The binder covers a patch of a thioredoxin family protein from Mycoplasma sp. Ms02, made up of several loops, parts of neighbouring helices and the edge of a strand. It is a nanobody, numbered sequentially along its chain rather than by an antibody scheme. All structures and effects on binding here are computed predictions, not laboratory measurements.

Target sequence: MIKEANEINVDVELSTGRKVLVFYANWCGNCNMYKPVLEEYSAKSGVDVIRANIDTEKELVKQFEVQSIPATFIFENGRRVKNFLGYKPLSELETLNPVEACDICNLAIECYCKQC

Starting nanobody: QVQLQESGGGLVQAGGSLRLSCAASGSTSSIYRMGWYRQAPGKEREFVAGIISPAYIDYADSVKGRFTISRDNAKNTVYLQMNSLKPEDTAVYYCAVEKYPPGGPVSIFKPNYNYWGQGTQVTVSS

In silico complex, binder last:
């Protein structure tokens, strides 16, 4: 699911779980190509993608020190853990998930070290 | 593969106004930044104004409050409205555009113009 960020909602939207924040503009061709990839990634992984439009969210652009777009920031429970620039294909986005439905859970054991 | 054609230059008295236009043709779909530079005789080419979108416009300090840049994306045209002209504004004005590379990120704040027009003369007499 893809949501739109502003300075009011951004902290709440990023506060729990894994979240992906992407800065974009409607005039940015590579950003437009990236959107359907992000939609597919979100649908397959269950990870929420939040987008910030640089034409309207100038305070967020300043806060995240965004100099180029598309710019992607990965969050875990409100902490920024990774960021990168540019388009990423779905296969690369999928490598960002720490657990692939956890092979251990496929054997009826909890996923991830703590849960399995 | 982008051609730029400036128009609107000419001779004007100090305090007057001119409007420059620059139409882009050719491979225009990846143009994201448009701008104006100027060069007076014996001087280096200097930045005047640049635009990506209405939210991202920049002006040289020497023209702020007097010049206004705008663009019409349907026509692939950038405009420079020049008011309160001074003799110091006398120069050849060059249109410039920047295309983003396929697949790469685009810079918001660091211009790298890669196509230039032939220039149009603006002369401001006292």

Each candidate carries mutations in the nanobody and is compared with the reference, the best design up to that point.

## Positions 52 and 104

Q: What do I52L and G104E do?

A: Predicted binding is improved, and both are carried forward. In CDR2, Leu52 lies against target Trp27 as isoleucine did, while in CDR3, Glu104 keeps the backbone hydrogen bond to target Asn30. Binder Ser53 gains contact with Trp27, perhaps reflecting a snugger fit around the ring, although contacts with target Gly29 and Ile69 are lost.

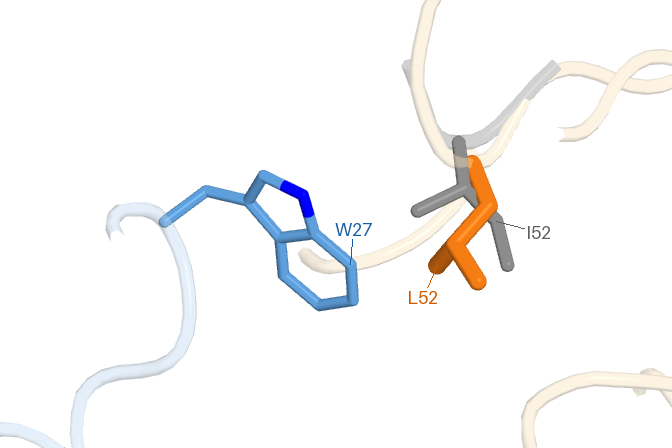
I52L beside target Trp27, with the old side chain gray, the new one orange and the target's residues blue. Only one of the repeated predictions is pictured each time, with dashes for its possible hydrogen bonds; the discussion ignores those that don't recur across predictions.

## Positions 32 and 109

Q: How does Y32L with F109Q fare?

A: This candidate is expected to be a much weaker binder. Leu32 in CDR1 still meets target Trp27 but not Cys28. Gln109 in CDR3 keeps target Gln67 but loses Val61, a nonpolar neighbour that may suit phenylalanine better.

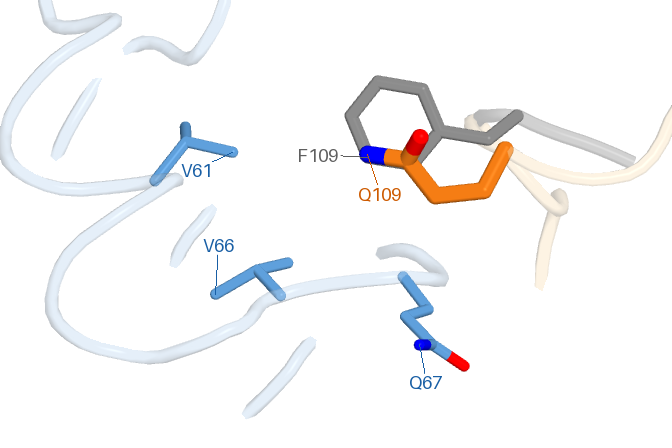
F109Q with target Val61, Val66 and Gln67.

## Positions 107 and 108

Q: What follows from S107T and I108S?

A: Predicted binding is sharply reduced, with no reliable pose. In the reference, Ser107 only grazes the target, whereas Ile108 nestles among target Ile54, Val66, Gln67 and Ser68. A small, polar serine probably cannot fill that partly hydrophobic site.

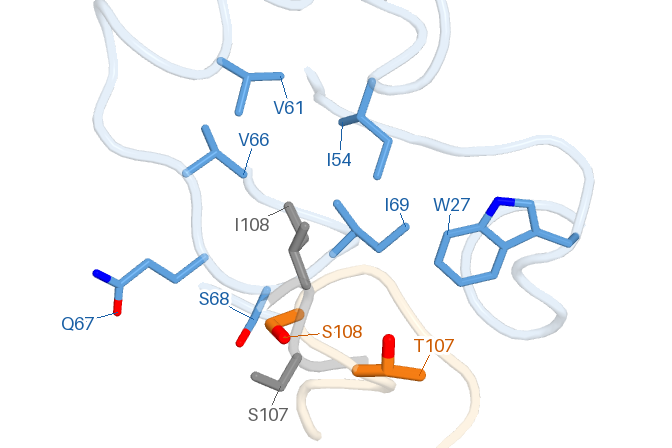
I108S and S107T with target Trp27, Ile54, Val61 and Val66 through Ile69.

## Positions 56 and 103

Q: What about Y56R with G103S?

A: The pair is expected to reduce affinity greatly, and its placement is uncertain. Gone are the Tyr56 ring, which rests on target Ile54 and Lys58, and flexible Gly103, whose backbone bonds to target Asn30. Either change could contribute.

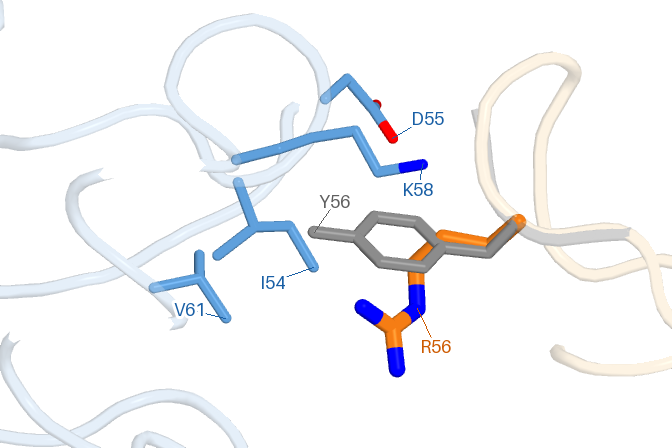
Y56R laid onto the earlier design's pose, with target Ile54, Asp55, Lys58 and Val61.

## Positions 106 and 108

Q: How do V106Q and I108T affect the complex?

A: A far weaker binder is expected, with no dependable pose. Val106 covers target Trp27, and Val106 and Ile108 pair their backbones with target Ile69 and Gln67. Polar replacements plausibly undermine the packing that holds this stretch in place.

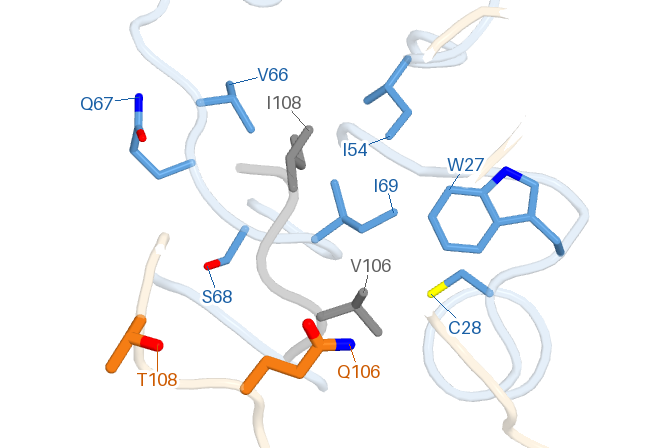
I108T and V106Q laid onto the earlier design's pose, with target Trp27, Cys28, Ile54 and Val66 through Ile69.

## Positions 102 and 103

Q: What happens with P102D and G103H?

A: They are expected to enhance affinity and join the reference. Pro102 hardly reached target Asn30, but Asp102 forms backbone hydrogen bonds with it and sits against target Gly29. Unlike proline, aspartate has a backbone NH to donate, which may help. His103 keeps its bond to Asn30, Glu104 loses its own, and binder Tyr32 gains one to the Gly29 backbone.

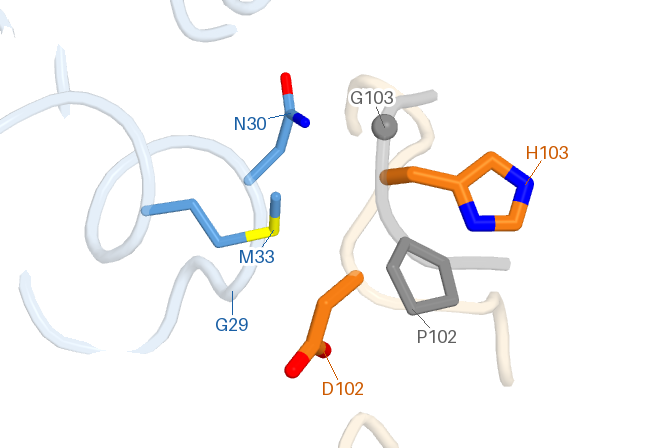
P102D and G103H with target Gly29, Asn30 and Met33.

## Positions 107 and 110

Q: Do S107N and K110R make a difference?

A: Predicted binding is essentially unchanged, so the reference stands. Asn107 adds a hydrogen bond to target Ser68, which may merely replace one to water. Neither lysine nor arginine at 110 steadily touches the target.

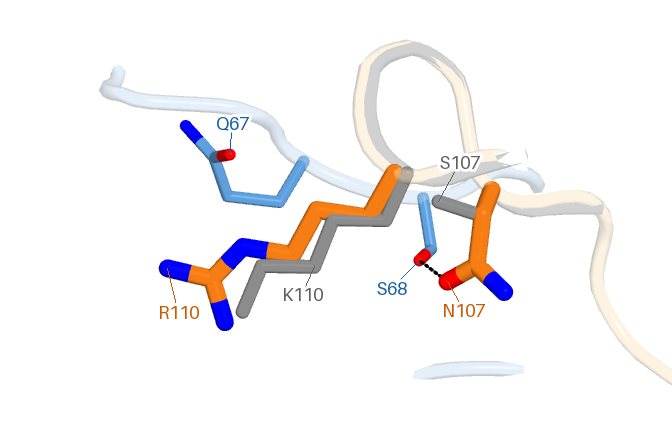
S107N and K110R with target Gln67 and Ser68.

## Positions 99 and 107

Q: And if S107N comes with K99R?

A: Predicted binding is reduced. Asn107 now only brushes the target, and position 99 makes no lasting contact before or after. Binder Asp102 loses its hold on target Gly29 and Asn30 while Glu104 regains its bond, suggesting an indirect shift in CDR3.

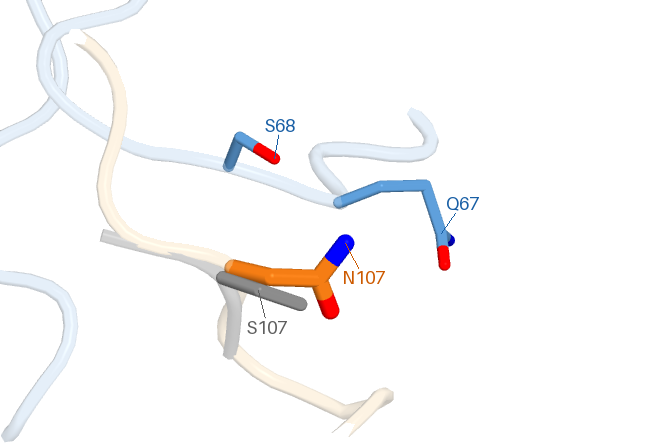
S107N with target Gln67 and Ser68.

## Positions 32 and 55

Q: What is the effect of Y32F and A55V?

A: They are expected to reduce affinity substantially. Phe32 stays on target Trp27 but lacks the hydroxyl to bond with Gly29. In CDR2, Val55 still touches target Asp55 but loses the backbone bond to Lys58, possibly through crowding. Binder Asp102 again lets go of target Gly29 and Asn30.

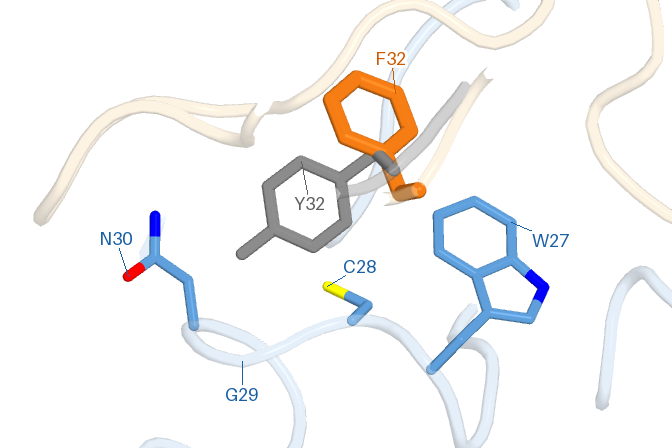
Y32F with target Trp27, Cys28, Gly29 and Asn30.

## Positions 32 and 100

Q: Where do Y32V and Y100V lead?

A: This candidate is expected to be a stronger binder and becomes the reference. Val32 keeps contact with target Trp27 without bonding to Gly29, so that bond appears dispensable. Position 100 has no steady contact as either residue. The contacts do not explain the gain.

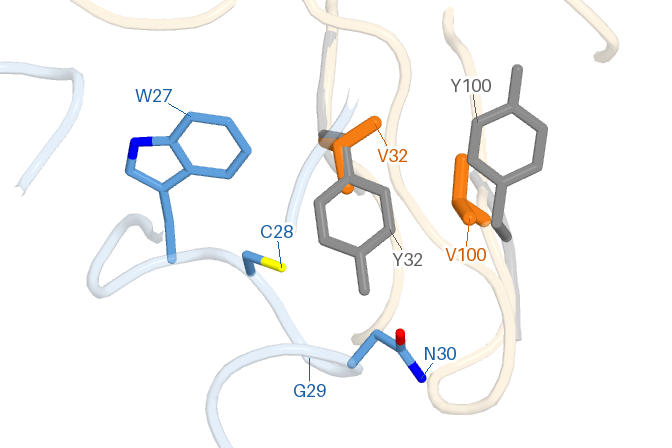
Y32V and Y100V with target Trp27, Cys28, Gly29 and Asn30.

## Positions 56 and 107

Q: How does Y56R fare alongside S107D?

A: A weaker binder is expected. Arg56 keeps tyrosine's packing and hydrogen bond with target Ile54 and adds a salt bridge to target Asp55, but loses Lys58. An exposed ion pair may not repay the loss of a ring against the lysine chain. Asp107, like serine, stays peripheral.

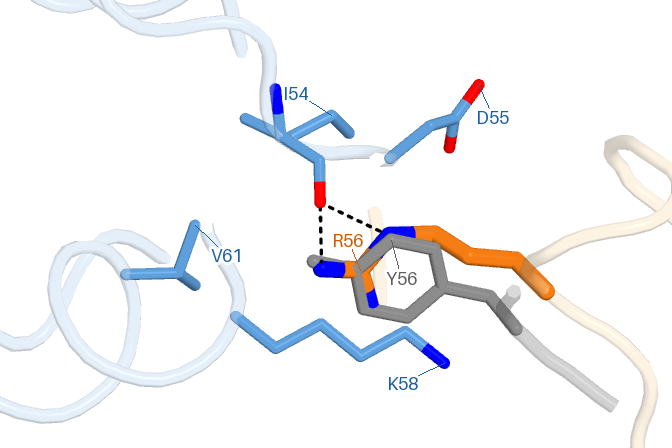
Y56R with target Ile54, Asp55, Lys58 and Val61.

## Positions 52 and 109

Q: What comes of L52Y and F109L?

A: Predicted binding is greatly reduced. Both residues keep their target partners, Trp27 and Gln67 respectively, but binder Val106 loses Trp27. The larger Tyr52 may disturb packing there, or leucine may cover Gln67 less well than a flat ring.

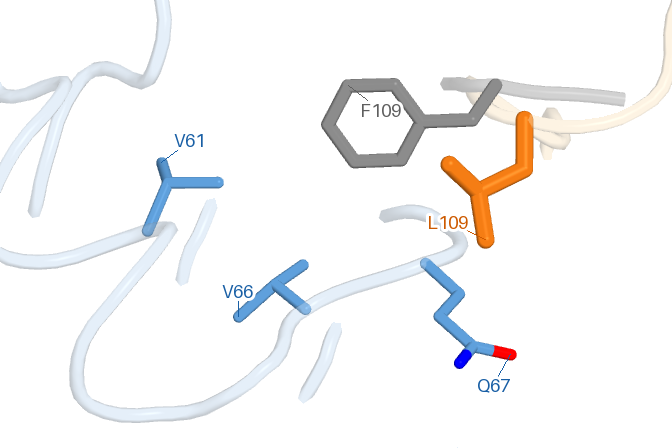
F109L with target Val61, Val66 and Gln67.

## Positions 102 and 108

Q: What do D102N and I108R bring?

A: They are expected to reduce affinity severely, leaving no trustworthy pose. Asparagine resembles the aspartate beside target Asn30. The likelier cause is arginine, which brings length and charge where Ile108 meets target Ile54, Val66 and Ile69.

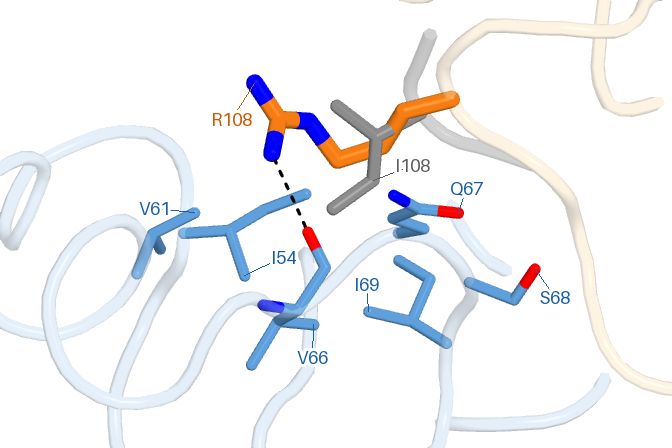
I108R with target Ile54, Val61 and Val66 through Ile69.

## Positions 56 and 105

Q: How do Y56W and P105S compare?

A: Predicted binding is about the same, and neither is kept. Trp56 preserves tyrosine's contacts and also reaches target Val61, while Ser105 touches target Leu85 as proline did. Binder Ile108 loses target Ile69. Another aromatic donor seems acceptable at 56, though the two mutations could offset each other.

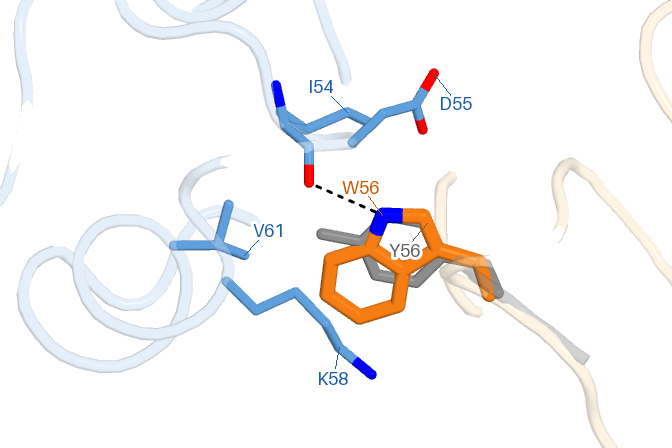
Y56W with target Ile54, Asp55, Lys58 and Val61.

## Positions 52 and 102

Q: What results from L52S and D102W?

A: The pair is expected to reduce affinity. Ser52 offers target Trp27 less nonpolar surface, and binder Val106 slips from that ring to target Cys28. Trp102 reaches target Tyr87 but loses Gly29 and part of the bonding to Asn30, apparently a poor trade.

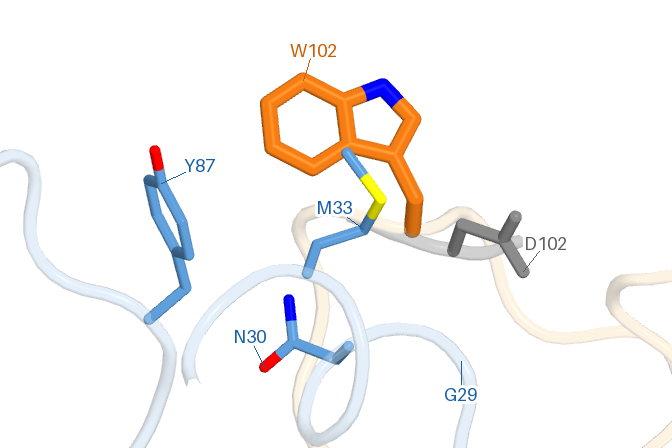
D102W with target Gly29, Asn30, Met33 and Tyr87.

## Positions 107 and 108

Q: What if S107H accompanies I108S?

A: This is expected to be a much weaker binder. His107 gains packing and a hydrogen bond with target Ser68. Ser108 keeps the backbone bond to target Gln67 but loses all of isoleucine's packing, which suggests that hydrogen bonds cannot replace the hydrophobic fit.

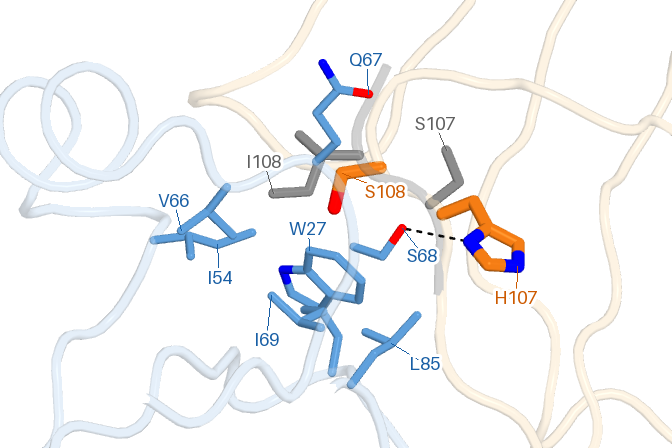
I108S and S107H with target Trp27, Ile54, Val66 through Ile69 and Leu85.

## Positions 53 and 107

Q: How do S53D and S107A play out?

A: Predicted binding is markedly reduced. Ser53 donates a hydrogen bond to target Asp55, whereas Asp53 loses it and touches target Trp27 instead, plausibly because like charges repel. Ala107 remains marginal, and contacts with target Leu85 and Ile69 also lapse.

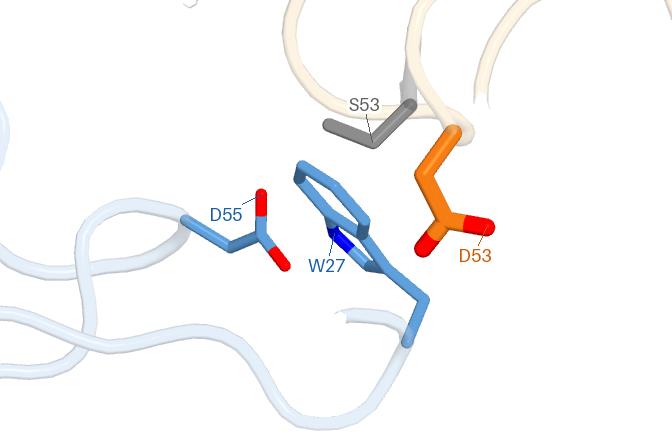
S53D with target Trp27 and Asp55.

## Positions 53 and 56

Q: What about S53R with Y56I?

A: A far weaker binder is expected, and its pose is unresolved. Arginine could complement target Asp55 but may be too large for serine's place. Ile56 has neither a ring nor a side-chain donor for the backbone of target Ile54.

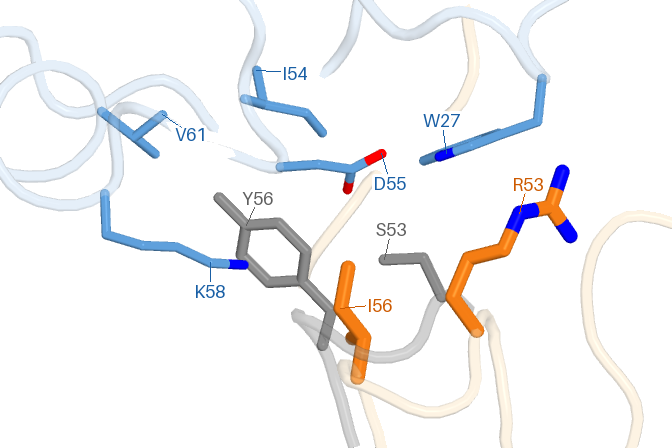
Y56I and S53R with target Trp27, Ile54, Asp55, Lys58 and Val61.

## What the target asks of a binder

The best design carries Y32V, I52L, Y100V, P102D, G103H and G104E. It is expected to be a much stronger binder than the start, and its modelled interface is confident.

Final nanobody: QVQLQESGGGLVQAGGSLRLSCAASGSTSSIVRMGWYRQAPGKEREFVAGILSPAYIDYADSVKGRFTISRDNAKNTVYLQMNSLKPEDTAVYYCAVEKVPDHEPVSIFKPNYNYWGQGTQVTVSS

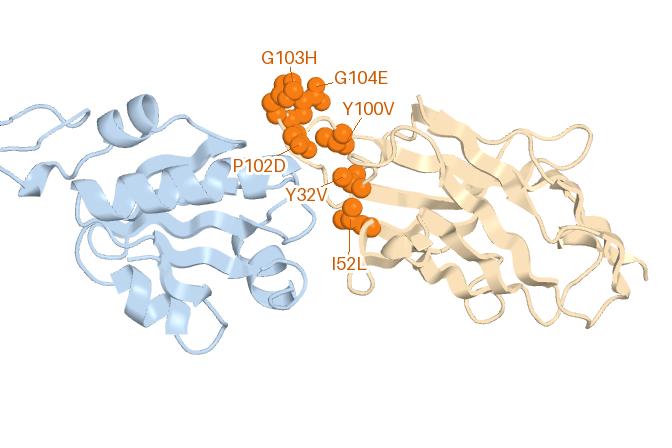
The final complex, with the target pale blue, the binder pale orange and side chains that differ from the start as orange spheres.

Because mutations come in pairs, individual preferences are inferences. The predictions favor aliphatic side chains around target Trp27, supplied by binder Val32, Leu52 and Val106. They favor hydrophobic Ile108 against target Ile54, Val66 and Ile69, with the backbone at 106 and 108 paired to the target loop and Phe109 over target Gln67.

In CDR2, they favor small Ser53 bonding to target Asp55, compact Ala55 beside it, and an aromatic hydrogen-bond donor at 56 against target Ile54 and Lys58. In CDR3, Asp102 with His103 suits the backbone contacts at target Asn30.

The changes to avoid are polar or charged residues at 108, charges at 53 and loss of the rings at 56 or 109. Extra hydrogen bonds from peripheral position 107 bring no evident predicted benefit.